Interviewer: The target is the nucleoside diphosphate kinase regulator from Devosia.

Target sequence: MTEIRRDLTPPLTLGQTDHTKLYALGEAGLDRNPDLAEILLTELDRAKVVNDAKLPDGVVRMGSRVTFETNSGQEQTVTLAYPVDANIEEGRISVMTPIGVALIGLKAGQSITWHDRADKRHKLTVLKVESAALAD

Starting minibinder: SKLRRWMNLIKVLIEYQGGPNEEVLEMLKKAAKKKEAKKALKKVLKKNRKEIDEEMYKAIKKILKEN

A model of the two together, with the target as the first chain:
């Protein structure tokens, strides 16, 4: 059924630019990946939207370079990107992936747990968030 | 090394899907156009075969065959 179940959390805080673009992306995704798109749109509907300049440092946003740890202890660093800008060679992953949707809006020290289609439990813990200006 | 970095990222993208994802497959298709990234993808499939969803594995094999 649902491929991702986020823990009950306070609403995310997003900058105006990201909220607008992510909403359009989620709506476009309803045909191809309805489960993931529905999760994204649900979070966007309840999100607190602020001016881009007022988004706190350390919150994962589009363009953030995020270091996270898996439940097996594996550490990875990725940059969150819109689909057109995704590039594995540069470490940029699309937000329209389970990992991408899970990371948006988290801060260092926060974790998220979900179950995949095979009912395998996954957990990510955010270790570090770097701003888009430093990541580029 | 660059190859090791690519293998690690590819593994994370594939392992956490639980099944095919068109966005991930498109990213892998773009990467497979380059010889080094294609080699990394092949190694990830071989080393992690039992951790990869069967339908995702089939989709990736198709990408490798067509590129």
């Amino acid at each position: 059924m649902t491929e991702i179940r986020r823990d009950l959390t306070p609403p995310l805080t997003l900058g105006q630019t990201d909220h607008t673009k992510l909403y359009a992306l989620g709506e476009a995704g309803l045909d191809r990946n309805p489960d993931l798109a529905e999760i994204l749109l649900t979070e966007l509907d309840r999100a607190k939207v602020v001016n881009d300049a007022k988004l706190p440092d350390g919150v994962v946003r589009m363009g953030s370079r995020v270091t996270f740890e898996t439940n097996s202890g594996q550490e990875q660093t990725v940059t969150l990107a819109y689909p057109v800008d995704a590039n594995i060679e540069e470490g940029r992953i699309s937000v329209m992936t389970p990992i991408g949707v899970a990371l948006i809006g988290l801060k260092a020290g926060q974790s998220i747990t979900w179950h995949d289609r095979a009912d395998k439990r996954h957990k990510l813990t955010v270790l570090k968030v770097e701003s888009a200006a430093l990541a580029d | 090394s660059k190859l090791r970095r690519w293998m690690n990222l590819i593994k994370v993208l594939i392992e956490y899907q639980g099944g095919p994802n068109e966005e991930v497959l498109e990213m892998l298709k773009k990467a497979a156009k380059k010889k080094e990234a294609k080699k990394a993808l092949k190694k990830v499939l071989k080393k992690n075969r039992k951790e990869i969803d069967e339908e995702m594995y089939k989709a990736i094999k198709k990408i490798l065959k067509e590129n």

Designer: Every structure and binding effect here is a model's prediction, not an experimental finding.

Interviewer: If a design with E15P and Y16A were built, would it beat the starting binder?

Designer: Probably not; it is predicted to fall short, and cannot be placed reliably on the target. Binder Glu15 only grazes the target, but Tyr16 lies against its Thr70, Ile99, Trp114, His122 and Leu124. Losing that ring could matter, as could proline disrupting the first helix.

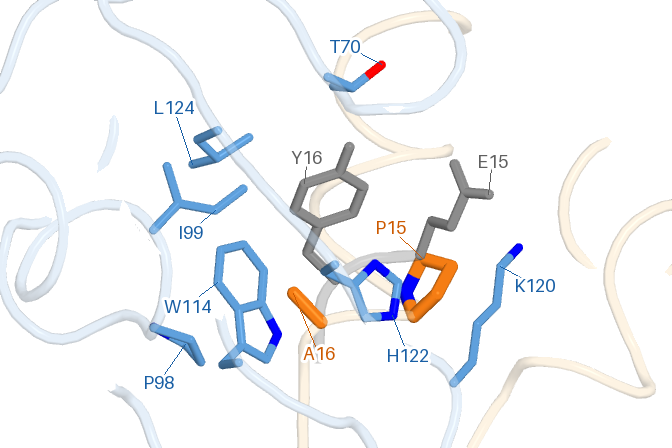
E15P and Y16A near target Ile99, Trp114 and His122, with old side chains gray, new ones orange and target residues blue. In every panel, a dashed line is a polar contact in that particular model; the text counts only contacts that most of the models share.

Interviewer: Is binding worse after E15R alone?

Designer: Yes, it is predicted to be worse. Glutamate brushes target Lys120 and His122, arginine only His122, and binder Tyr16 loses target Leu124. A positive charge near Lys120 may be unwelcome, though such faint contacts explain little.

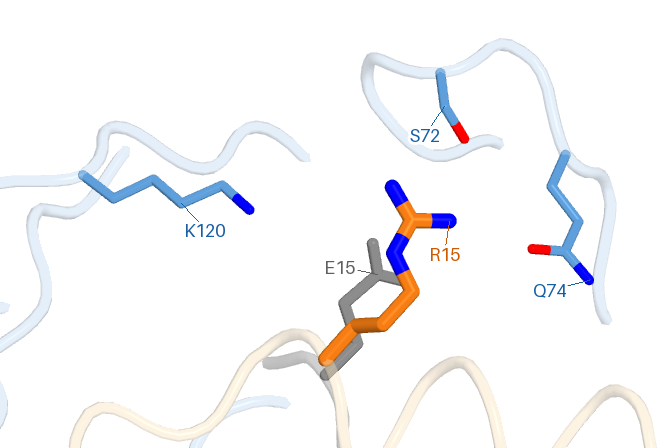
E15R with target Ser72, Gln74 and Lys120.

Interviewer: Hypothetically, would Y16A with K34T make binding worse or better?

Designer: Better, by prediction, so this becomes the working design. Binder Ala16 touches target Pro98, Ile99 and Trp114, and its backbone hydrogen-bonds to Trp114. Binder Gln17 gains a backbone hydrogen bond with target Arg117, while Thr34 gives up lysine's salt bridge to target Glu89. The smaller residue at 16 may let the helix settle closer, though the substitutions share the credit. Proline now looks the likelier problem earlier.

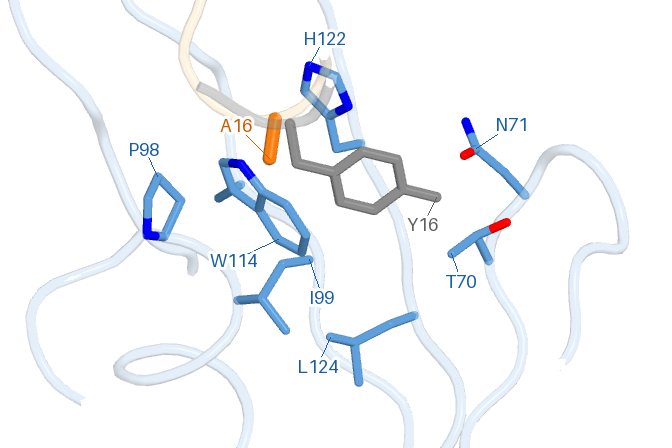
Y16A among target Pro98, Ile99, Trp114 and His122.

Interviewer: Tell me whether A16L with E51A affects binding.

Designer: It seems to: predicted binding weakens. Binder Leu16 reaches target His122 but loses Pro98 and the hydrogen bond to Trp114. The backbone bonds from binder Gln17 and Pro20 to target Arg117 also go. Binder Glu51 hardly meets the target, so I suspect leucine's bulk props the helix away.

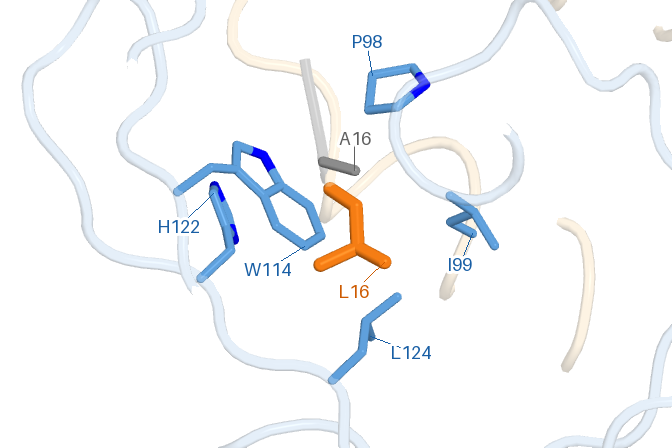
A16L beside target Pro98, Ile99, Trp114 and His122.

Interviewer: Compare E23D with the working design: which binds more tightly?

Designer: The E23D design, in the predictions, and it carries forward. Binder Asp23 keeps glutamate's hydrogen bond to target Ser94 and its contacts with Pro83 and Met96, and now also nestles against Ser94. The shorter side chain probably fits more snugly, with less flexibility to lose on binding.

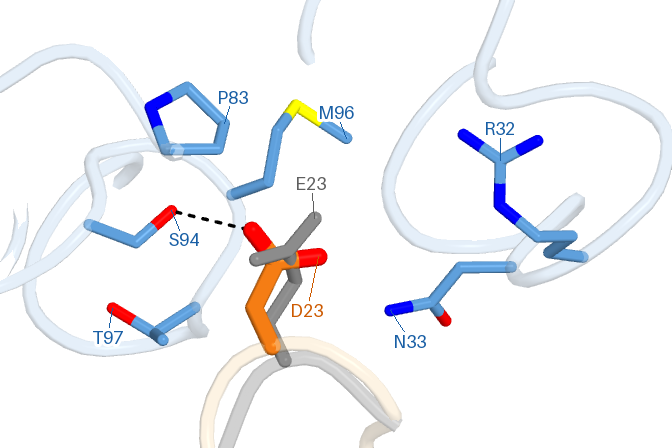
E23D near target Pro83, Ser94 and Met96.

Interviewer: Would a design with L9I, E15A and M27I beat the working design?

Designer: Probably not; it is predicted to fall far short, with no dependable binding arrangement. Binder Leu9 normally meets target Val78 and Ile93, while Met27 spans target Ala86, Ile88, Ile93 and Ser94. Isoleucine branches close to the backbone and may fit these spots poorly, but no single substitution can be blamed.

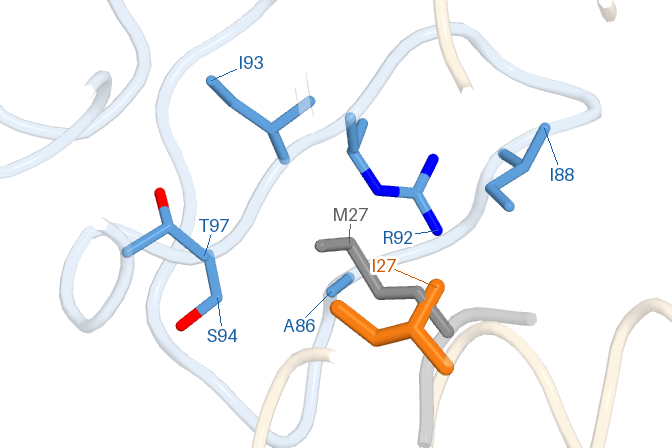
M27I beside target Ala86, Ile88, Ile93 and Ser94.

Interviewer: Is the binder worse after N8D and V12T?

Designer: No, predicted binding is about the same, so neither is kept. Binder Asp8 hydrogen-bonds to target Gln74, which asparagine only skims. Binder Thr12 keeps valine's contact with target Ile99, loses Thr70 and hydrogen-bonds to Gln76. The new bonds may merely repay the cost of shedding water.

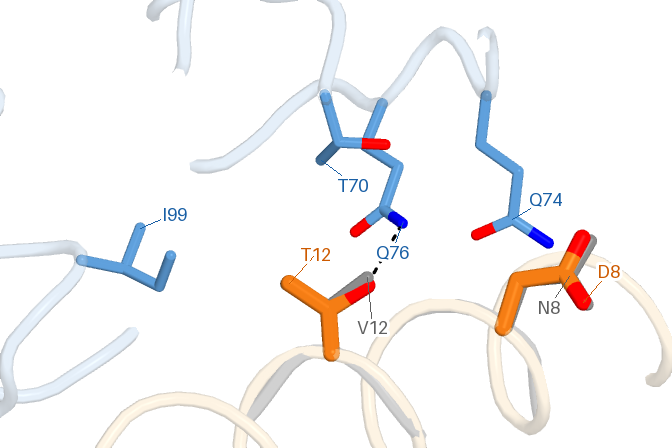
N8D and V12T with target Thr70, Gln74, Gln76 and Ile99.

Interviewer: Would N8D with N21D make it worse or better?

Designer: Far worse, the model predicts. Binder Asp8 still touches target Gln74. In the loop, Asp21 trades asparagine's hydrogen bond to the target's Met96 backbone for a salt bridge with Arg117. Binder Ile10 and Leu13 lose target Ile88 and Ile99, respectively. Since N8D was tolerated alongside V12T, I suspect the new loop charge pulls the binder out of position.

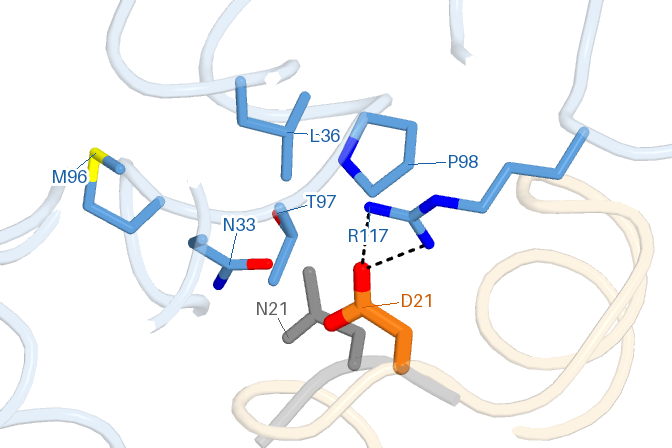
N21D near target Met96, Pro98 and Arg117.

Interviewer: Tell me whether Q17L with D23A affects binding.

Designer: It seems to: computed binding weakens sharply. Binder Gln17 touches target Ile4, Pro98 and Arg117 and hydrogen-bonds with Asn33 and the Arg117 backbone; leucine retains only Pro98. Binder Ala23 keeps target Met96 but loses Pro83 and the Ser94 hydrogen bond. Two polar anchors go together, and either could account for the drop.

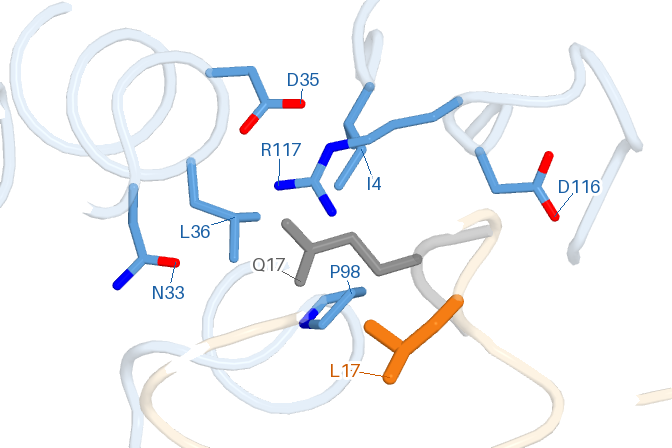
Q17L with target Ile4, Asn33, Pro98 and Arg117.

Interviewer: Which binds more tightly, the working design or one with N8D, N21I and M27A?

Designer: The working design, by a wide predicted margin; the other finds no convincing position. Binder Ile21 lacks asparagine's hydrogen-bonding amide, and Ala27 is presumably too short to cover target Ile88 and Ile93 as methionine does. The effects cannot be separated.

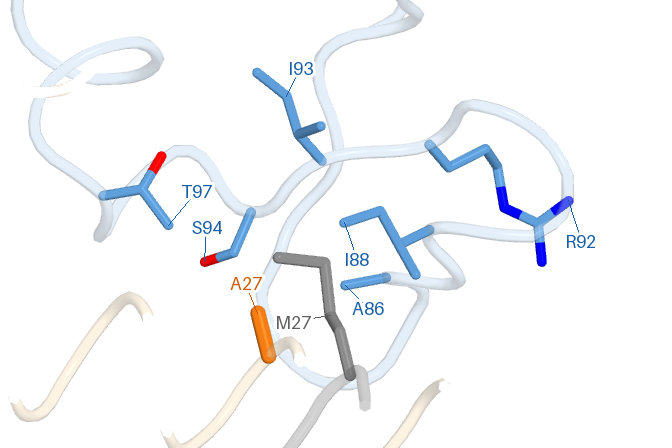
M27A facing target Ala86, Ile88, Ile93 and Ser94.

Interviewer: Assuming L13M and N21D were made together, would that beat the working design?

Designer: Probably not; it is expected to fall far short. Binder Met13 keeps leucine's contacts with target Ile93 and Ile99 but exchanges Ile88 for Thr97. Binder Asp21 again leaves target Met96 for Arg117, and binder Gln17 stops resting against that arginine. The repeat strengthens my suspicion of Asp21, without clearing methionine.

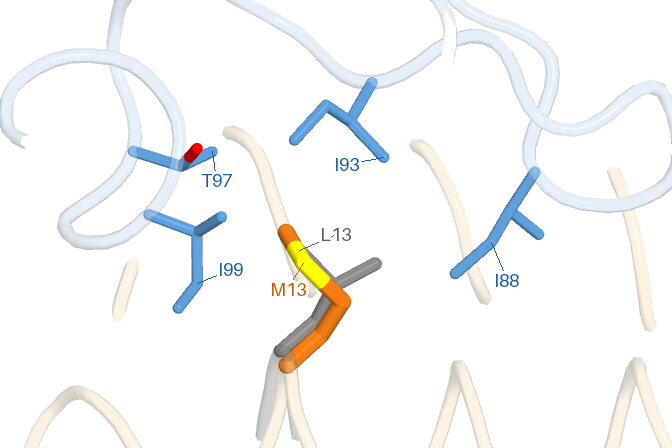
L13M among target Ile88, Ile93, Thr97 and Ile99.

Interviewer: Is binding worse after Q17Y?

Designer: No, it is modelled as about the same, and glutamine stays. Binder Tyr17 preserves the contacts with target Ile4, Pro98 and Arg117, including the backbone bond, and hydrogen-bonds to Asp35 instead of Asn33. Binder Pro20 loses its bond to target Arg117. The position seems to have room for a ring, with gains and losses cancelling.

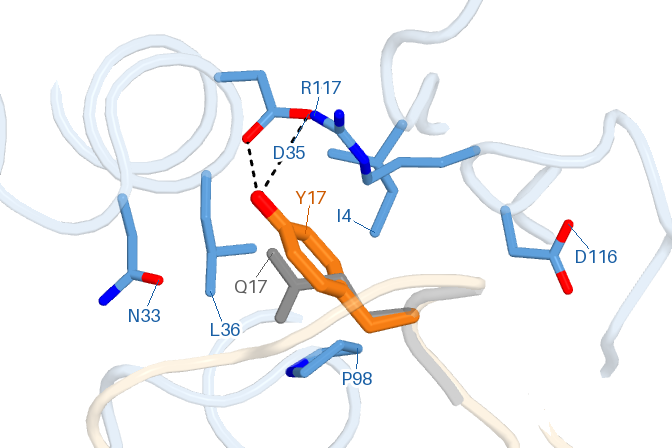
Q17Y near target Asn33, Asp35, Pro98 and Arg117.

Interviewer: Hypothetically, would L9F with L13A be worse or better?

Designer: Much worse, by prediction. Binder Phe9 adds target Ile88 to Val78 and Ile93, but Ala13 only grazes Ile99, where leucine covers Ile88, Ile93 and Ile99. Binder Gln17 also loses its backbone bond to target Arg117. Shrinking residue 13 probably leaves a hollow in the hydrophobic center that the neighboring ring cannot fill.

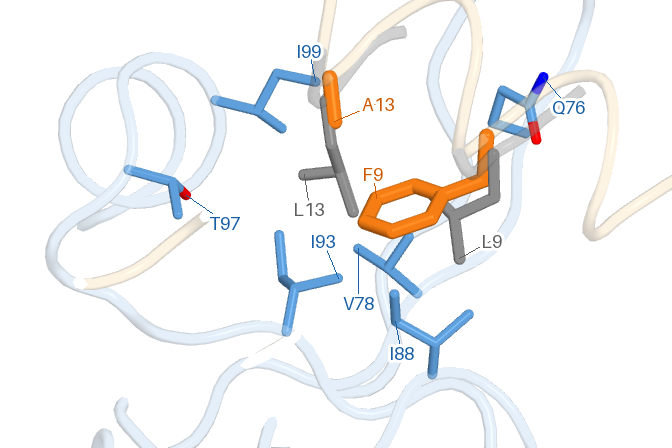
L9F and L13A with target Val78, Ile88, Ile93 and Ile99.

Interviewer: Do W6L, V12T and A37G together affect binding?

Designer: They seem to: predicted binding improves, making this the working design. Binder Leu6 touches target Ile88 and Glu89, as tryptophan does, and Gly37 comes just within reach of Glu89. Binder Thr12 and the Leu9 backbone both hydrogen-bond to target Gln76, while binder Glu22 and Asp23 gain bonds to target Asn33. The binder may be seating differently, but V12T brought no gain with N8D, so I credit only the combination.

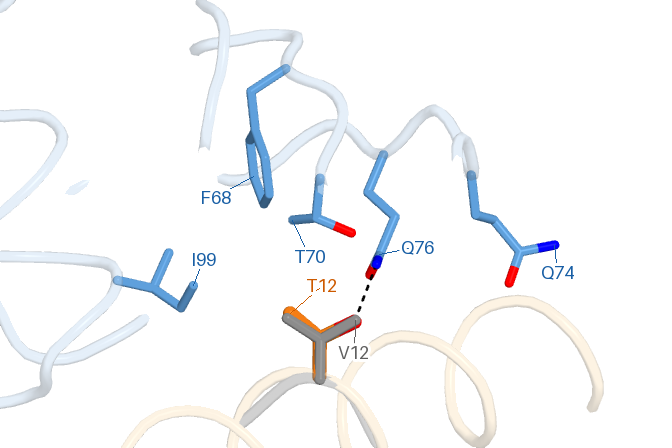
V12T beside target Thr70, Gln76 and Ile99.

Interviewer: Compare M27Q plus K61E with the working design: which binds more tightly?

Designer: The working design is predicted to. Binder Gln27 hydrogen-bonds to the target's Ser94 backbone but loses methionine's contact with Ile93. Binder residue 61 has no lasting target contact either way. The likelier cause is a polar amide sitting where the target offers hydrophobic surface.

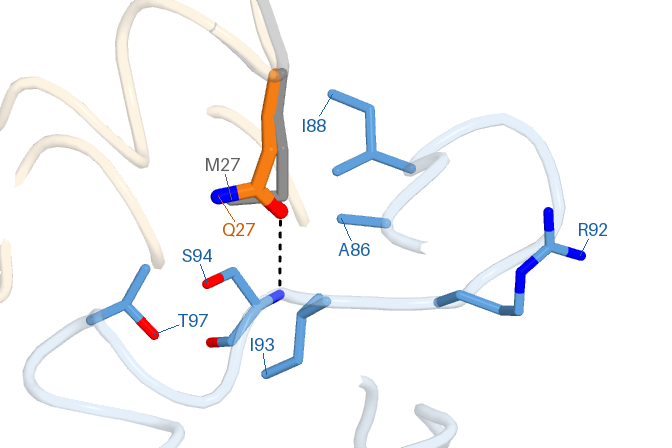
M27Q near target Ala86, Ile88, Ile93 and Ser94.

Interviewer: Would a design with K30L and T34R beat the working design?

Designer: Probably not; they are predicted to be even, so nothing changes. Binder Leu30 still touches target Asn87 but loses lysine's hydrogen bond to the Ala86 backbone. Binder Thr34, which by now hydrogen-bonds to target Glu89, gives way to an arginine that forms a salt bridge there. These changes may offset each other, or both matter little.

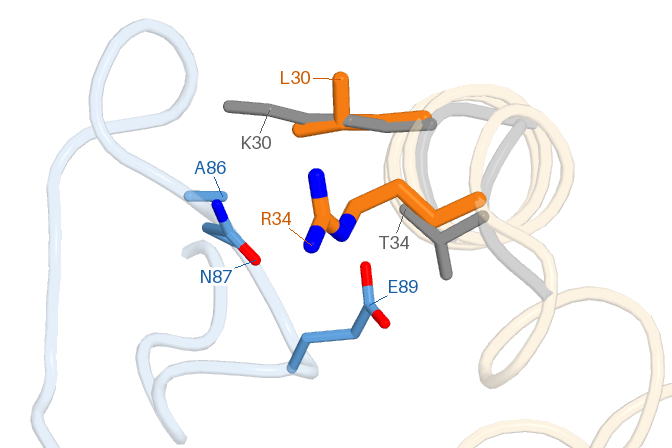
K30L and T34R with target Ala86, Asn87 and Glu89.

Interviewer: Is the binder worse after L6Y, A16E and Q17L?

Designer: Yes, far worse in the predictions. Binder Tyr6 and Leu17 keep their predecessors' contacts. Binder Glu16 hydrogen-bonds to the target's Ile99 backbone but no longer lies against Trp114, and binder Leu9, Leu13 and Asp23 each lose a target interaction. A larger, charged residue in alanine's hydrophobic niche is a plausible cause, though it isn't isolated.

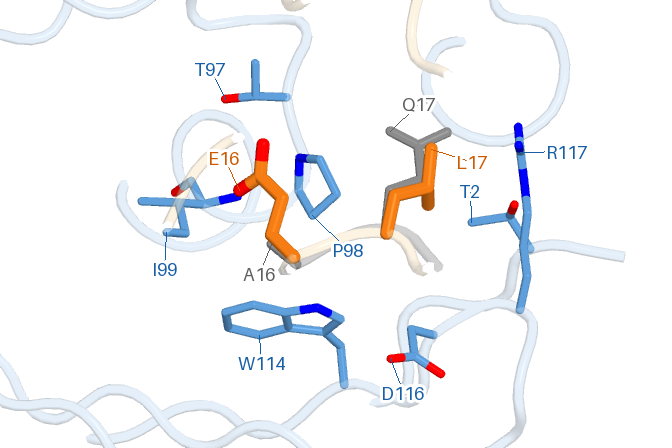
A16E and Q17L near target Pro98, Ile99, Trp114 and Arg117.

Interviewer: Would E15L with N21M make it worse or better?

Designer: Neither, by prediction, and the working design stands. Binder Leu15 makes a backbone hydrogen bond to target His122, which glutamate merely brushes. Binder Met21 gives up the bond to target Met96 and rests against Leu36 and Pro98. That bond appears replaceable, suggesting that aspartate's trouble here was its charge.

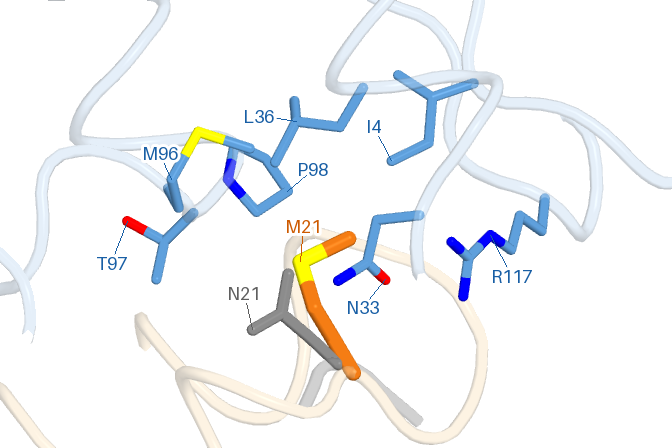
N21M with target Leu36, Met96 and Pro98.

Interviewer: Tell me whether L6R with G18Q affects binding.

Designer: It seems to: modelled binding weakens. Binder Arg6 forms a salt bridge with target Glu89 but loses Ile88. Binder Gln18 presses against target Asp116, Arg117 and Ala118, which glycine scarcely reaches. Meanwhile binder Leu9 loses target Val78, and Leu13 trades target Ile93 and Ile99 for Ile88. The added edge contacts may come at the center's expense.

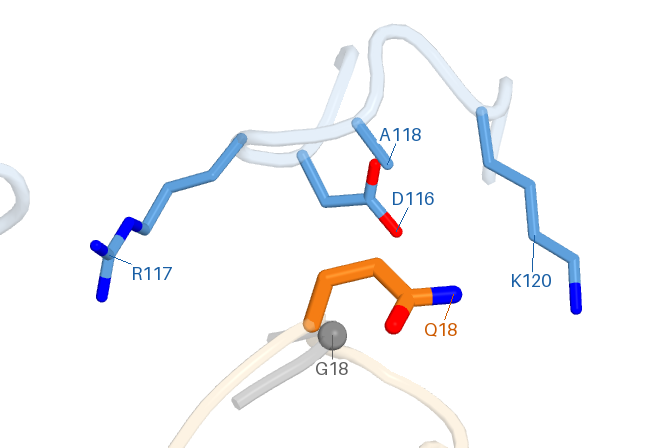
G18Q beside target Asp116, Arg117 and Ala118.

Interviewer: Which design comes out best overall?

Designer: The one carrying W6L, V12T, Y16A, E23D, K34T and A37G. It is predicted to bind far better than the starting binder, with a confidently modelled interface.

Final sequence: SKLRRLMNLIKTLIEAQGGPNEDVLEMLKKAAKTKEGKKALKKVLKKNRKEIDEEMYKAIKKILKEN

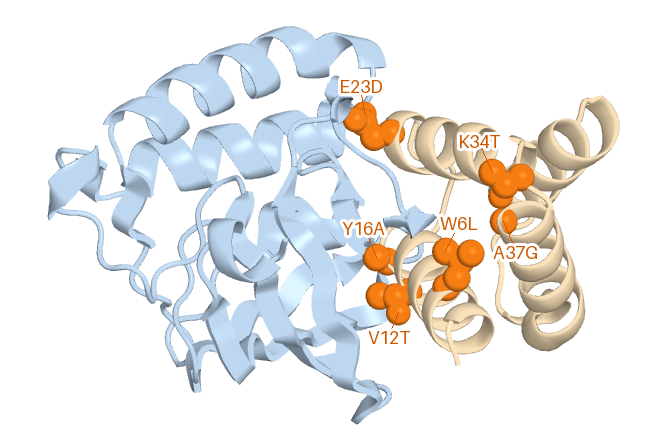
The whole final complex, with the target pale blue, the binder pale orange and side chains that differ from the start as orange spheres.

Interviewer: What does this target want from a binder?

Designer: The predictions favor hydrophobic coverage of target Val78, Ile88, Ile93 and Ile99, supplied by binder Leu6, Leu9, Ile10, Leu13 and Met27. They favor a small residue at binder position 16, whose backbone can approach target Trp114, and a following loop that bonds to target Arg117. Around that center, they favor short polar side chains: binder Asp23 at target Ser94, the one gain traced to a single substitution, and more tentatively binder Thr12 at target Gln76. Binder position 17 accepts glutamine or tyrosine, and positions 30 and 34 look adaptable.

The predictions disfavor arginine at binder position 15. With less certainty, because the substitutions came in groups, they also disfavor proline at 15, bulk at 16, aspartate at 21, shrinking Leu13, and a small, branched or polar replacement for Met27. An extra salt bridge or hydrogen bond is not expected to help when it costs hydrophobic contact at the center.